Target, a two-component response regulator from Nitrobacteraceae: MPGNMLSKGEVFVIDTDAASREQLSAALQQSAYDVICFADGASLLSEARARMPACVLLEMPPDRSALDVLRRLREENCMAPVLVTSANGSIAMAVDAIKSGAADFIEKPFRTRDVVNRIDAAIDEFGQPNSNRQRWLPGCEPLTAREGDVLEHLAVGLTNKEIARRMHLSARTVEGYRASILKKAGARNVTDLLRRIFGQGSPTQM
Starting binder, an 80-residue minibinder: SAEDLFEAFMRNEEFRELFRRQGGSRIEEYIRLFRRALRGGDNPAAFRALRRFIRFLRRSGFSEFERHIILDFIDDLVDQ

Predicted structure:
Amino acid sequence: MPGNMLSKGEVFVIDTDAASREQLSAALQQSAYDVICFADGASLLSEARARMPACVLLEMPPDRSALDVLRRLREENCMAPVLVTSANGSIAMAVDAIKSGAADFIEKPFRTRDVVNRIDAAIDEFGQPNSNRQRWLPGCEPLTAREGDVLEHLAVGLTNKEIARRMHLSARTVEGYRASILKKAGARNVTDLLRRIFGQGSPTQM
Amino acid sequence: SAEDLFEAFMRNEEFRELFRRQGGSRIEEYIRLFRRALRGGDNPAAFRALRRFIRFLRRSGFSEFERHIILDFIDDLVDQ
Repeated sequence: MPGNMLSKGEVFVIDTDAASREQLSAALQQSAYDVICFADGASLLSEARARMPACVLLEMPPDRSALDVLRRLREENCMAPVLVTSANGSIAMAVDAIKSGAADFIEKPFRTRDVVNRIDAAIDEFGQPNSNRQRWLPGCEPLTAREGDVLEHLAVGLTNKEIARRMHLSARTVEGYRASILKKAGARNVTDLLRRIFGQGSPTQM
Repeated sequence: SAEDLFEAFMRNEEFRELFRRQGGSRIEEYIRLFRRALRGGDNPAAFRALRRFIRFLRRSGFSEFERHIILDFIDDLVDQ
């Protein structure tokens, strides 16, 4: 059966409330999206490795486990926009979601039409050419959320051990992120990296 | 701290020029409105300001890393 338009893509959805899932699915399908609902983050992550959704809609439970799913999606190079919803949202939680790579944060209760409009907007923004998004460093692969966190700590002078303690990671894991950041930036070491990013204290300014 | 890192970013001449071109005064305005809403305990206003700010950041030319640093500064304001 032909729709009156081609599919706008698949939206992957996690929401623990069956009524919410049904209402969102119906509204998204009316807007020409295919909807795939998942019971948990593990099944969503597994499917995202096999195929790219147009958008992901994640409910944030009280234990904040949706942040882990979001970070895993970014680490596994799923570049689809992710919108996070929450019934118990706080300003701090919303900021954390965005820092982890979410495209938007939506507090419950919401109107399903509003969510669909935000999904449309997120997909449109993600698909547009943006000549300025290459400004991190020309030709450089973007940093993951965790790489960004590590770089922040490197910039204020923390050692790998101190970073590991603050992020609840092993020192070996921090070393891995550091190496990845240097590789992506084409930098020889952290001093070189920070000079390229900040331009401070470099004799090459002359 | 996130404030220290943001100040380090603002000392970078190339980043300051980029920040200026991307409407840096609007970012400062959003930060001021957000801080005022937080101090006044007006959570709906704080959510509205945050949402507008996030939308602005996504449409700007800031890199993912630059956005992260700016959001860390906002996160520090929430913790105050």

What does the binder face? The site centers on a target helix running from I91 to K99, where greasy I91, A92, A94, V95 and I98 sit beside charged D96 and K99. Around it lie the strand residues D104, F105 and E107, the loop residues S90, A102 and A103, and R118, E125 and F126 on neighboring helices. The starting binder meets this surface mainly with its helices 4 and 5, while its helix 1 reaches target residues E152, I197 and F198. Every structure and every verdict on binding here is computed; nothing has been measured.

## Round 1: positions 8, 50 and 72

What happens when the starting binder, the first parent sequence, takes A8->G in helix 1, L50->N in helix 4 and D72->V in helix 5? Predicted binding is much weaker, and the parent sequence stays. In the parent, A8 touches the target's F198, L50 rests on V95, and D72 pairs with K99 while sitting close to the like-charged E152. With the changes, the model finds no reliable placement for the binder. One likely factor is L50->N, which offers a polar side chain to greasy V95, but the three changes are not separated.

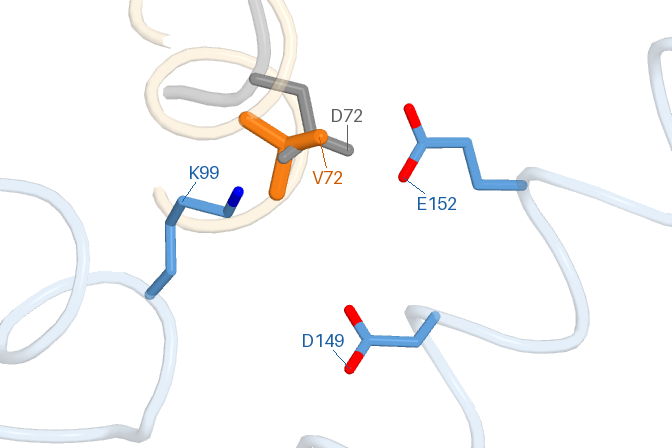
Close-up of D72->V, with the old side chain in gray, the new one in orange and target residues K99, D149 and E152 in blue. Dashes in these pictures mark polar contacts in a single prediction; the text follows the consensus of the predictions, so the two can differ.

## Round 2: positions 52, 65 and 71

What do R52->S in helix 4, F65->D and L71->Y in helix 5 do together? Predicted binding is stronger, and all three changes enter the parent sequence. F65 had packed against the target's W136, L143, L151 and I197; D65 touches nothing steadily. Y71 keeps L71's contacts with I98 and K99, and position 52 has no steady contact before or after. The binder also shifts: helix 1 loses some contacts, while F47 gains A94, R51 gains D104 and R58 gains F126. Perhaps a charged D65 disfavors the old greasy contacts and so favors the shift, but no variant isolates it.

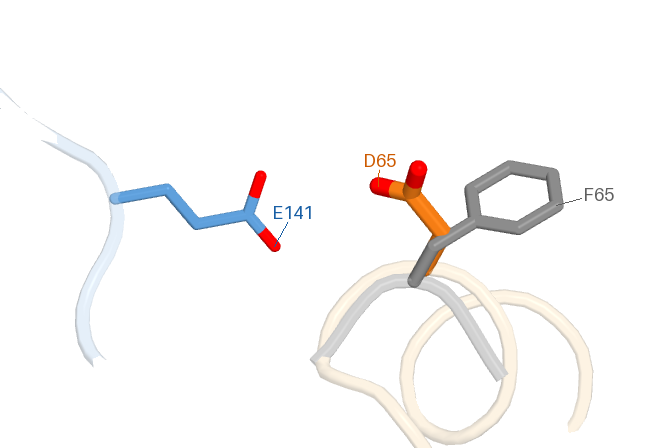
Close-up of F65->D, with target residue E141.

## Round 3: position 75

Does D75->L, a single change in helix 5, suit the target's helix? It is predicted to be advantageous, and L75 joins the parent sequence. D75 had paired with K99, but it also sat near D96, another negative charge, and against V95. L75 gives up the charge pairing and packs on A92 and V95. Nearby, L50 gains I91 and Y71 gains V95, although R51 loses D104 and V78 loses A92. Because the change is made alone, the gain belongs to it: a greasy side chain probably matches A92 and V95 better than an acid that also faces D96.

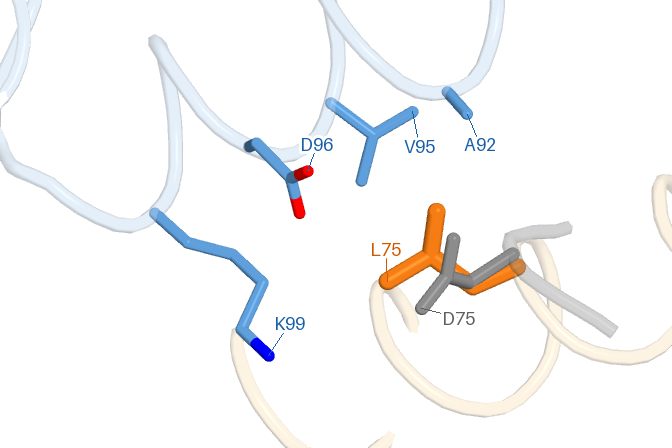
Close-up of D75->L, with target residues A92, V95, D96 and K99.

## Round 4: positions 17, 38, 66 and 68

Can the binder take E17->M in helix 2, L38->R in helix 3, and E66->V and H68->Q in helix 5? Predicted binding is much weaker, so the parent sequence is unchanged. Before the changes, H68 packs on the target's K99, L38 only grazes I91, and E17 and E66 have no steady contact. Afterwards no dependable placement remains. These modest contacts don't explain so large a loss, nor show which change causes it.

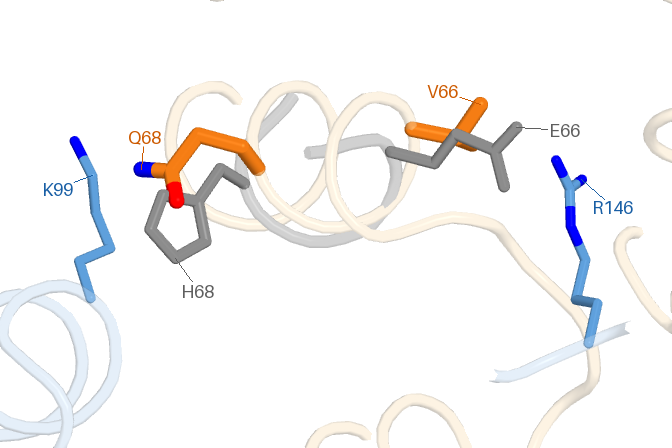
Close-up of H68->Q and E66->V, with target residues K99 and R146.

## Round 5: positions 21 and 58

What if R21->E, in a loop, is joined by R58->K in helix 4? Predicted binding is weaker, and neither change is kept. Position 21 makes no steady contact either way. The side chain of R58 hydrogen-bonds to the backbone of A102 and A103 and packs on A103 and F126; K58 keeps only the hydrogen bond to A103. Arginine's larger, flatter charged group can form more hydrogen bonds than lysine's, which may explain the drop, though R21->E is not ruled out.

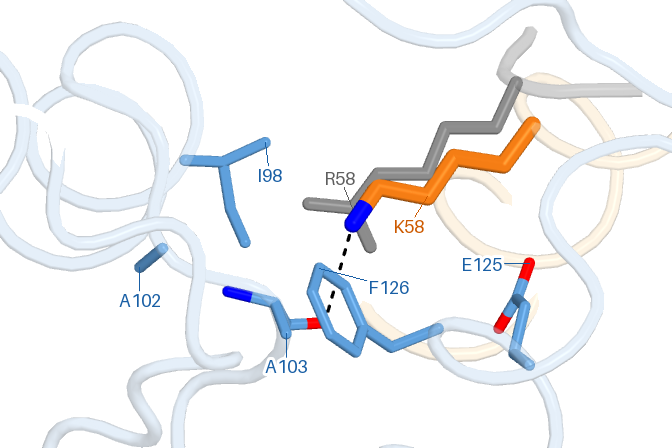
Close-up of R58->K, with target residues I98, A102, A103, E125 and F126.

## Round 6: positions 22 and 66

Do Q22->W, in a loop, and E66->Q, in helix 5, matter? Together they are predicted to be tolerated, with binding about the same, and the parent sequence stays as it is. Neither position has a steady target contact before or after, which fits the flat result, although the binder's placement shifts a little.

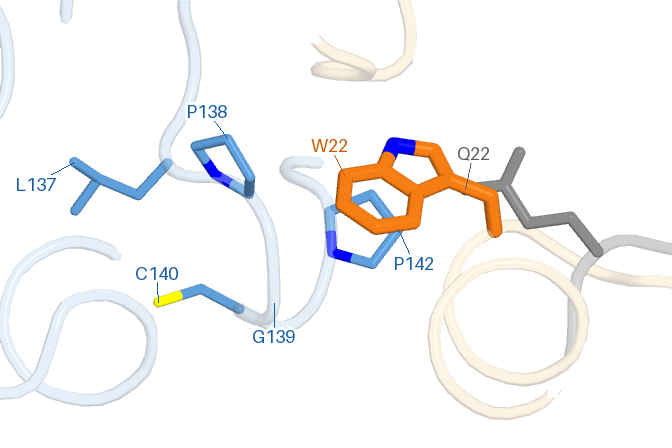
Close-up of Q22->W, with target residues L137, P138, G139, C140 and P142.

## Round 7: positions 47, 51, 54 and 71

How does the core of the interface respond to F47->W, R51->N and I54->M in helix 4, plus Y71->H in helix 5? The set is predicted to be severely damaging, and the parent sequence is retained. F47 sits among S90, I91, A94, F105 and E107; R51 pairs with E107, though near the like-charged R118; I54 rests on I98; Y71 covers V95, I98 and K99. No trustworthy placement survives. Losing R51's positive charge opposite E107 may contribute, but four contact positions change at once.

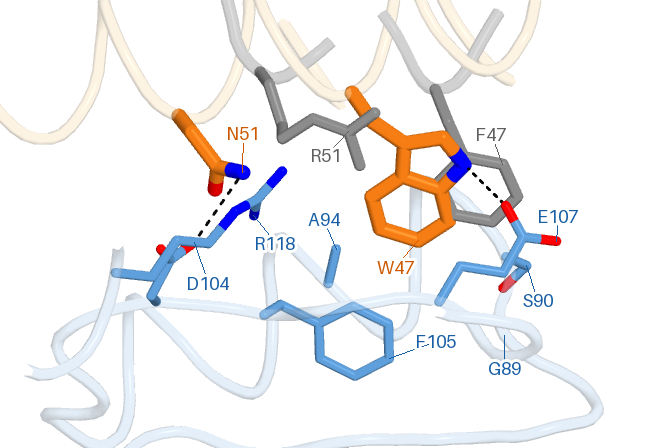
Close-up of F47->W and R51->N, with target residues G89, S90, A94, D104, F105, E107 and R118.

## Round 8: positions 18 and 47

Is F47->Y gentler, when paired with L18->A in helix 2? Predicted binding is still weaker, and the parent sequence holds. L18 has no steady contact to lose. Y47 keeps I91, A94, F105 and E107, touches G89, and its side chain hydrogen-bonds to the backbone of S90. Meanwhile L50 loses I91 and Y71 loses V95. The added hydroxyl may fit poorly in a largely greasy pocket, despite its new hydrogen bond, though L18->A could share the blame.

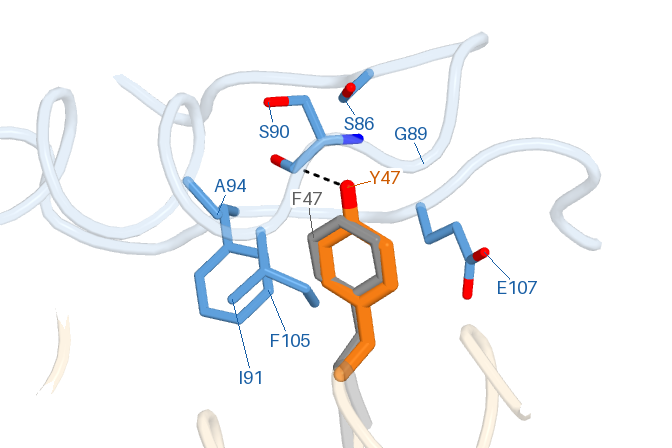
Close-up of F47->Y, with target residues S86, G89, S90, I91, A94, F105 and E107.

## Round 9: positions 17, 21, 51 and 72

What follows from E17->N in helix 2, R21->F in a loop, R51->W in helix 4 and D72->N in helix 5? Predicted binding is much weaker, and none of the four is adopted. Positions 17 and 21 lack steady contacts, but R51 pairs with the target's E107 and D72 with K99. The changed binder has no dependable placement. Both replacements at the contact positions are uncharged, so losing the two charge pairings is a plausible cause, though not an isolated one.

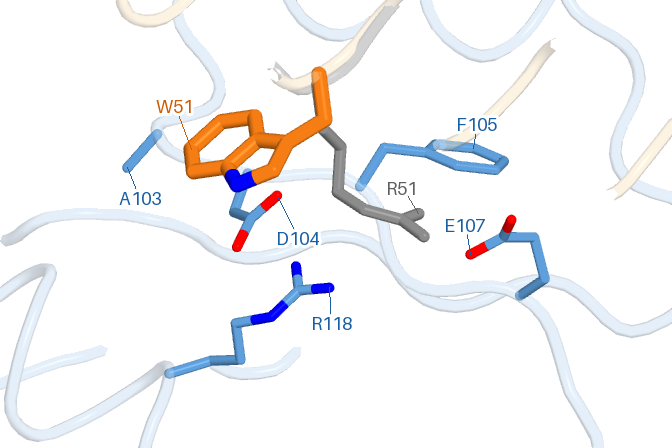
Close-up of R51->W, with target residues A103, D104, F105, E107 and R118.

## Round 10: positions 14 and 78

What do E14->A in helix 2 and V78->I in helix 5 bring? Predicted binding is stronger, and both changes pass into the parent sequence. Position 14 has no steady contact before or after. V78 touches I91 alone, whereas I78 reaches both I91 and A92. Elsewhere L50 loses I91 and Y71 loses V95. The larger greasy side chain probably helps by covering more of the target's helix, but E14->A may also play a part.

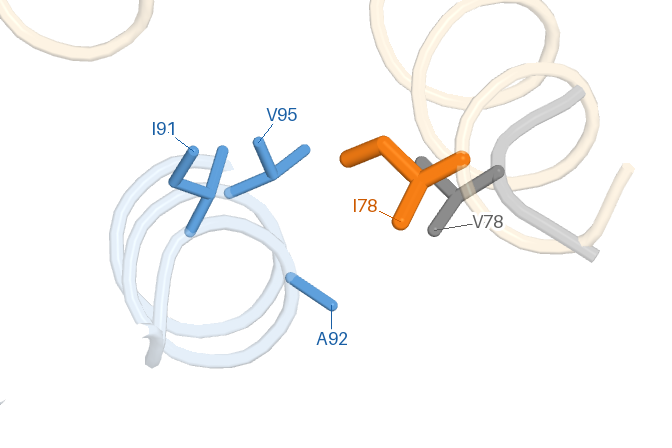
Close-up of V78->I, with target residues I91, A92 and V95.

## Round 11: positions 38, 51 and 72

Does the parent sequence accept L38->V in helix 3, R51->W in helix 4 and D72->E in helix 5? Predicted binding is much weaker, so it remains unaltered. L38 barely meets I91, R51 lies against the like-charged R118, and D72 pairs with K99. No reliable placement is found afterwards. Since E72 keeps the negative charge, charge loss at that position cannot be the reason, and the contacts don't single out another.

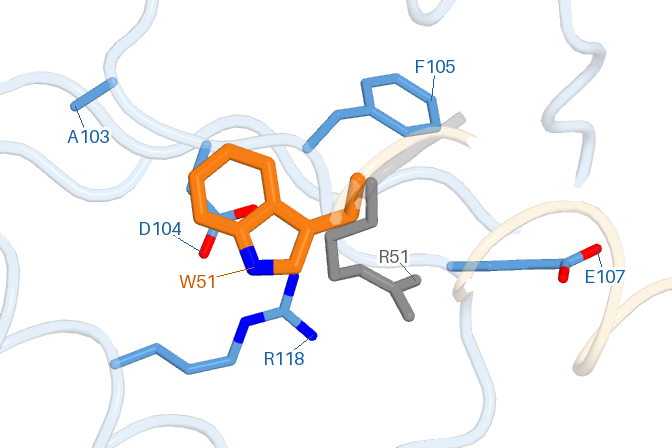
Close-up of R51->W, with target residues A103, D104, F105, E107 and R118.

## Round 12: positions 54, 61 and 68

Is there room for I54->Y in helix 4, G61->W in a loop and H68->W in helix 5? The trio is predicted to be severely damaging, and the parent sequence carries on. I54 packs on I98; H68 packs on K99 and its side chain hydrogen-bonds to the K99 backbone; G61 has no steady contact. The model loses any confident placement. Three bulky aromatic rings arriving together may simply be hard to accommodate.

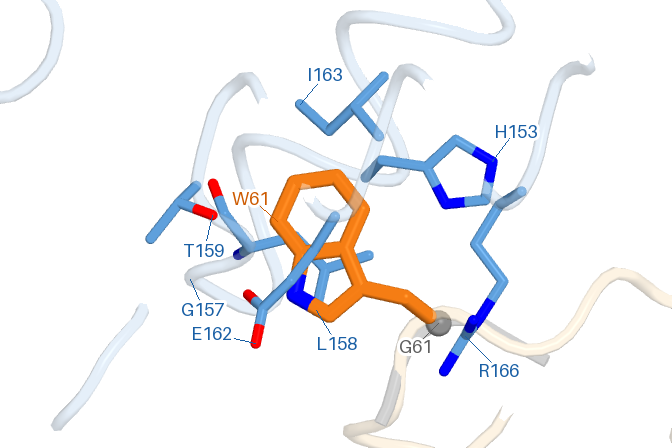
Close-up of G61->W, with target residues H153, G157, L158, T159, E162, I163 and R166.

## Round 13: positions 22, 29 and 68

What if Q22->P, in a loop, comes with E29->R in helix 3 and H68->P in helix 5? Predicted binding is about the same, and the parent sequence stands. Positions 22 and 29 have no steady contact in either version. P68 loses both the packing on K99 and the hydrogen bond to its backbone. That contact may therefore contribute little, unless the other changes offset its loss.

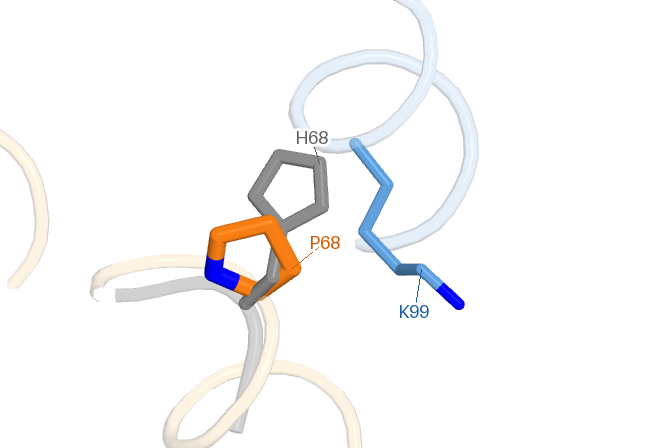
Close-up of H68->P, with target residue K99.

## Round 14: positions 34, 54, 59 and 68

How do F34->L in helix 3, I54->L and R59->N in helix 4, and H68->L in helix 5 fare? Predicted binding is much weaker, and the parent sequence is kept. L34 loses F34's contact with I91. L54 still packs on I98, N59 only brushes E125, and L68 packs on K99 without the hydrogen bond. L50 even gains I91. The smaller, non-aromatic L34 is a reasonable suspect, but the contacts don't prove it.

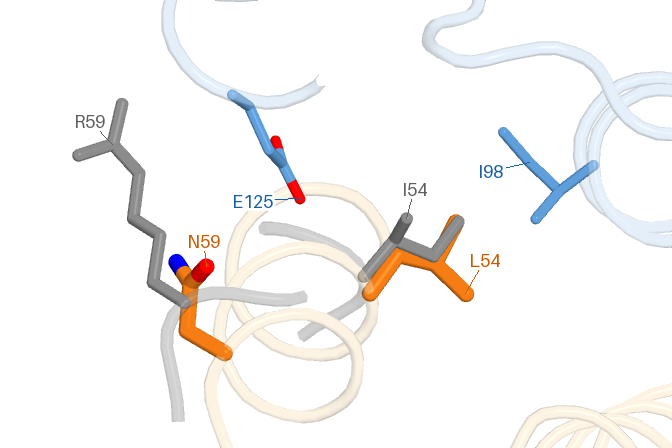
Close-up of R59->N and I54->L, with target residues I98 and E125.

## Round 15: positions 2, 3, 54 and 70

What do A2->F and E3->D in helix 1, I54->T in helix 4 and I70->V in helix 5 add up to? Predicted binding is stronger, and all four changes are carried forward. T54 still packs on I98, while positions 2, 3 and 70 have no steady contact before or after. With a small shift, L50 gains A94 and Y71 regains V95. Those added greasy contacts may help, but which change brings them about is unclear.

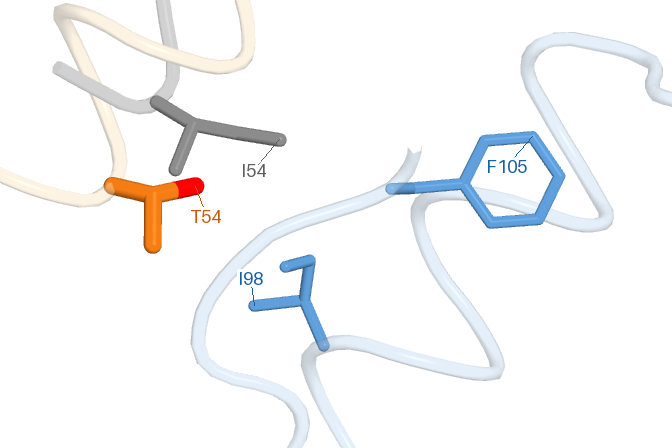
Close-up of I54->T, with target residues I98 and F105.

## Where does the sequence end up?

The last parent sequence is the best of the run, with predicted binding much stronger than the starting binder's.

Final binder: SFDDLFEAFMRNEAFRELFRRQGGSRIEEYIRLFRRALRGGDNPAAFRALRSFTRFLRRSGFSEDERHIVYDFILDLIDQ

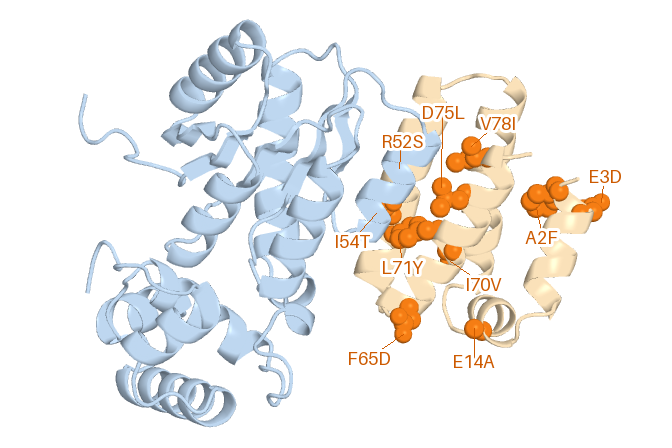
The whole final complex, with the target in pale blue, the binder in pale orange and the side chains that differ from the start as orange spheres.

## What does this target want from a binder?

Which positions carry the interface? The predictions favor helices 4 and 5 lying along the target's I91 to K99 helix. Greasy side chains suit positions 50, 75 and 78, facing I91, A92, A94 and V95; D75->L is the clearest case, because it was tested alone. Position 47 favors phenylalanine, as the sets containing tyrosine or tryptophan both do worse. F34 against I91 also looks worth keeping, and Y71 covers V95, I98 and K99.

Where does charge help? Arginine is favored at 58, where it reaches the backbone of A102 and A103, and at 51, where the final model pairs it with D104. Aspartate at 72 pairs with K99, and every set that replaces it fails, though always alongside other changes.

What is best avoided? The predictions advise against a polar side chain at 50, an acid at 75, and tryptophan or asparagine at 51, with less certainty wherever changes came together. Position 54 accepts threonine in a successful set, and 68 seems more forgiving, since proline there is tolerated in one set.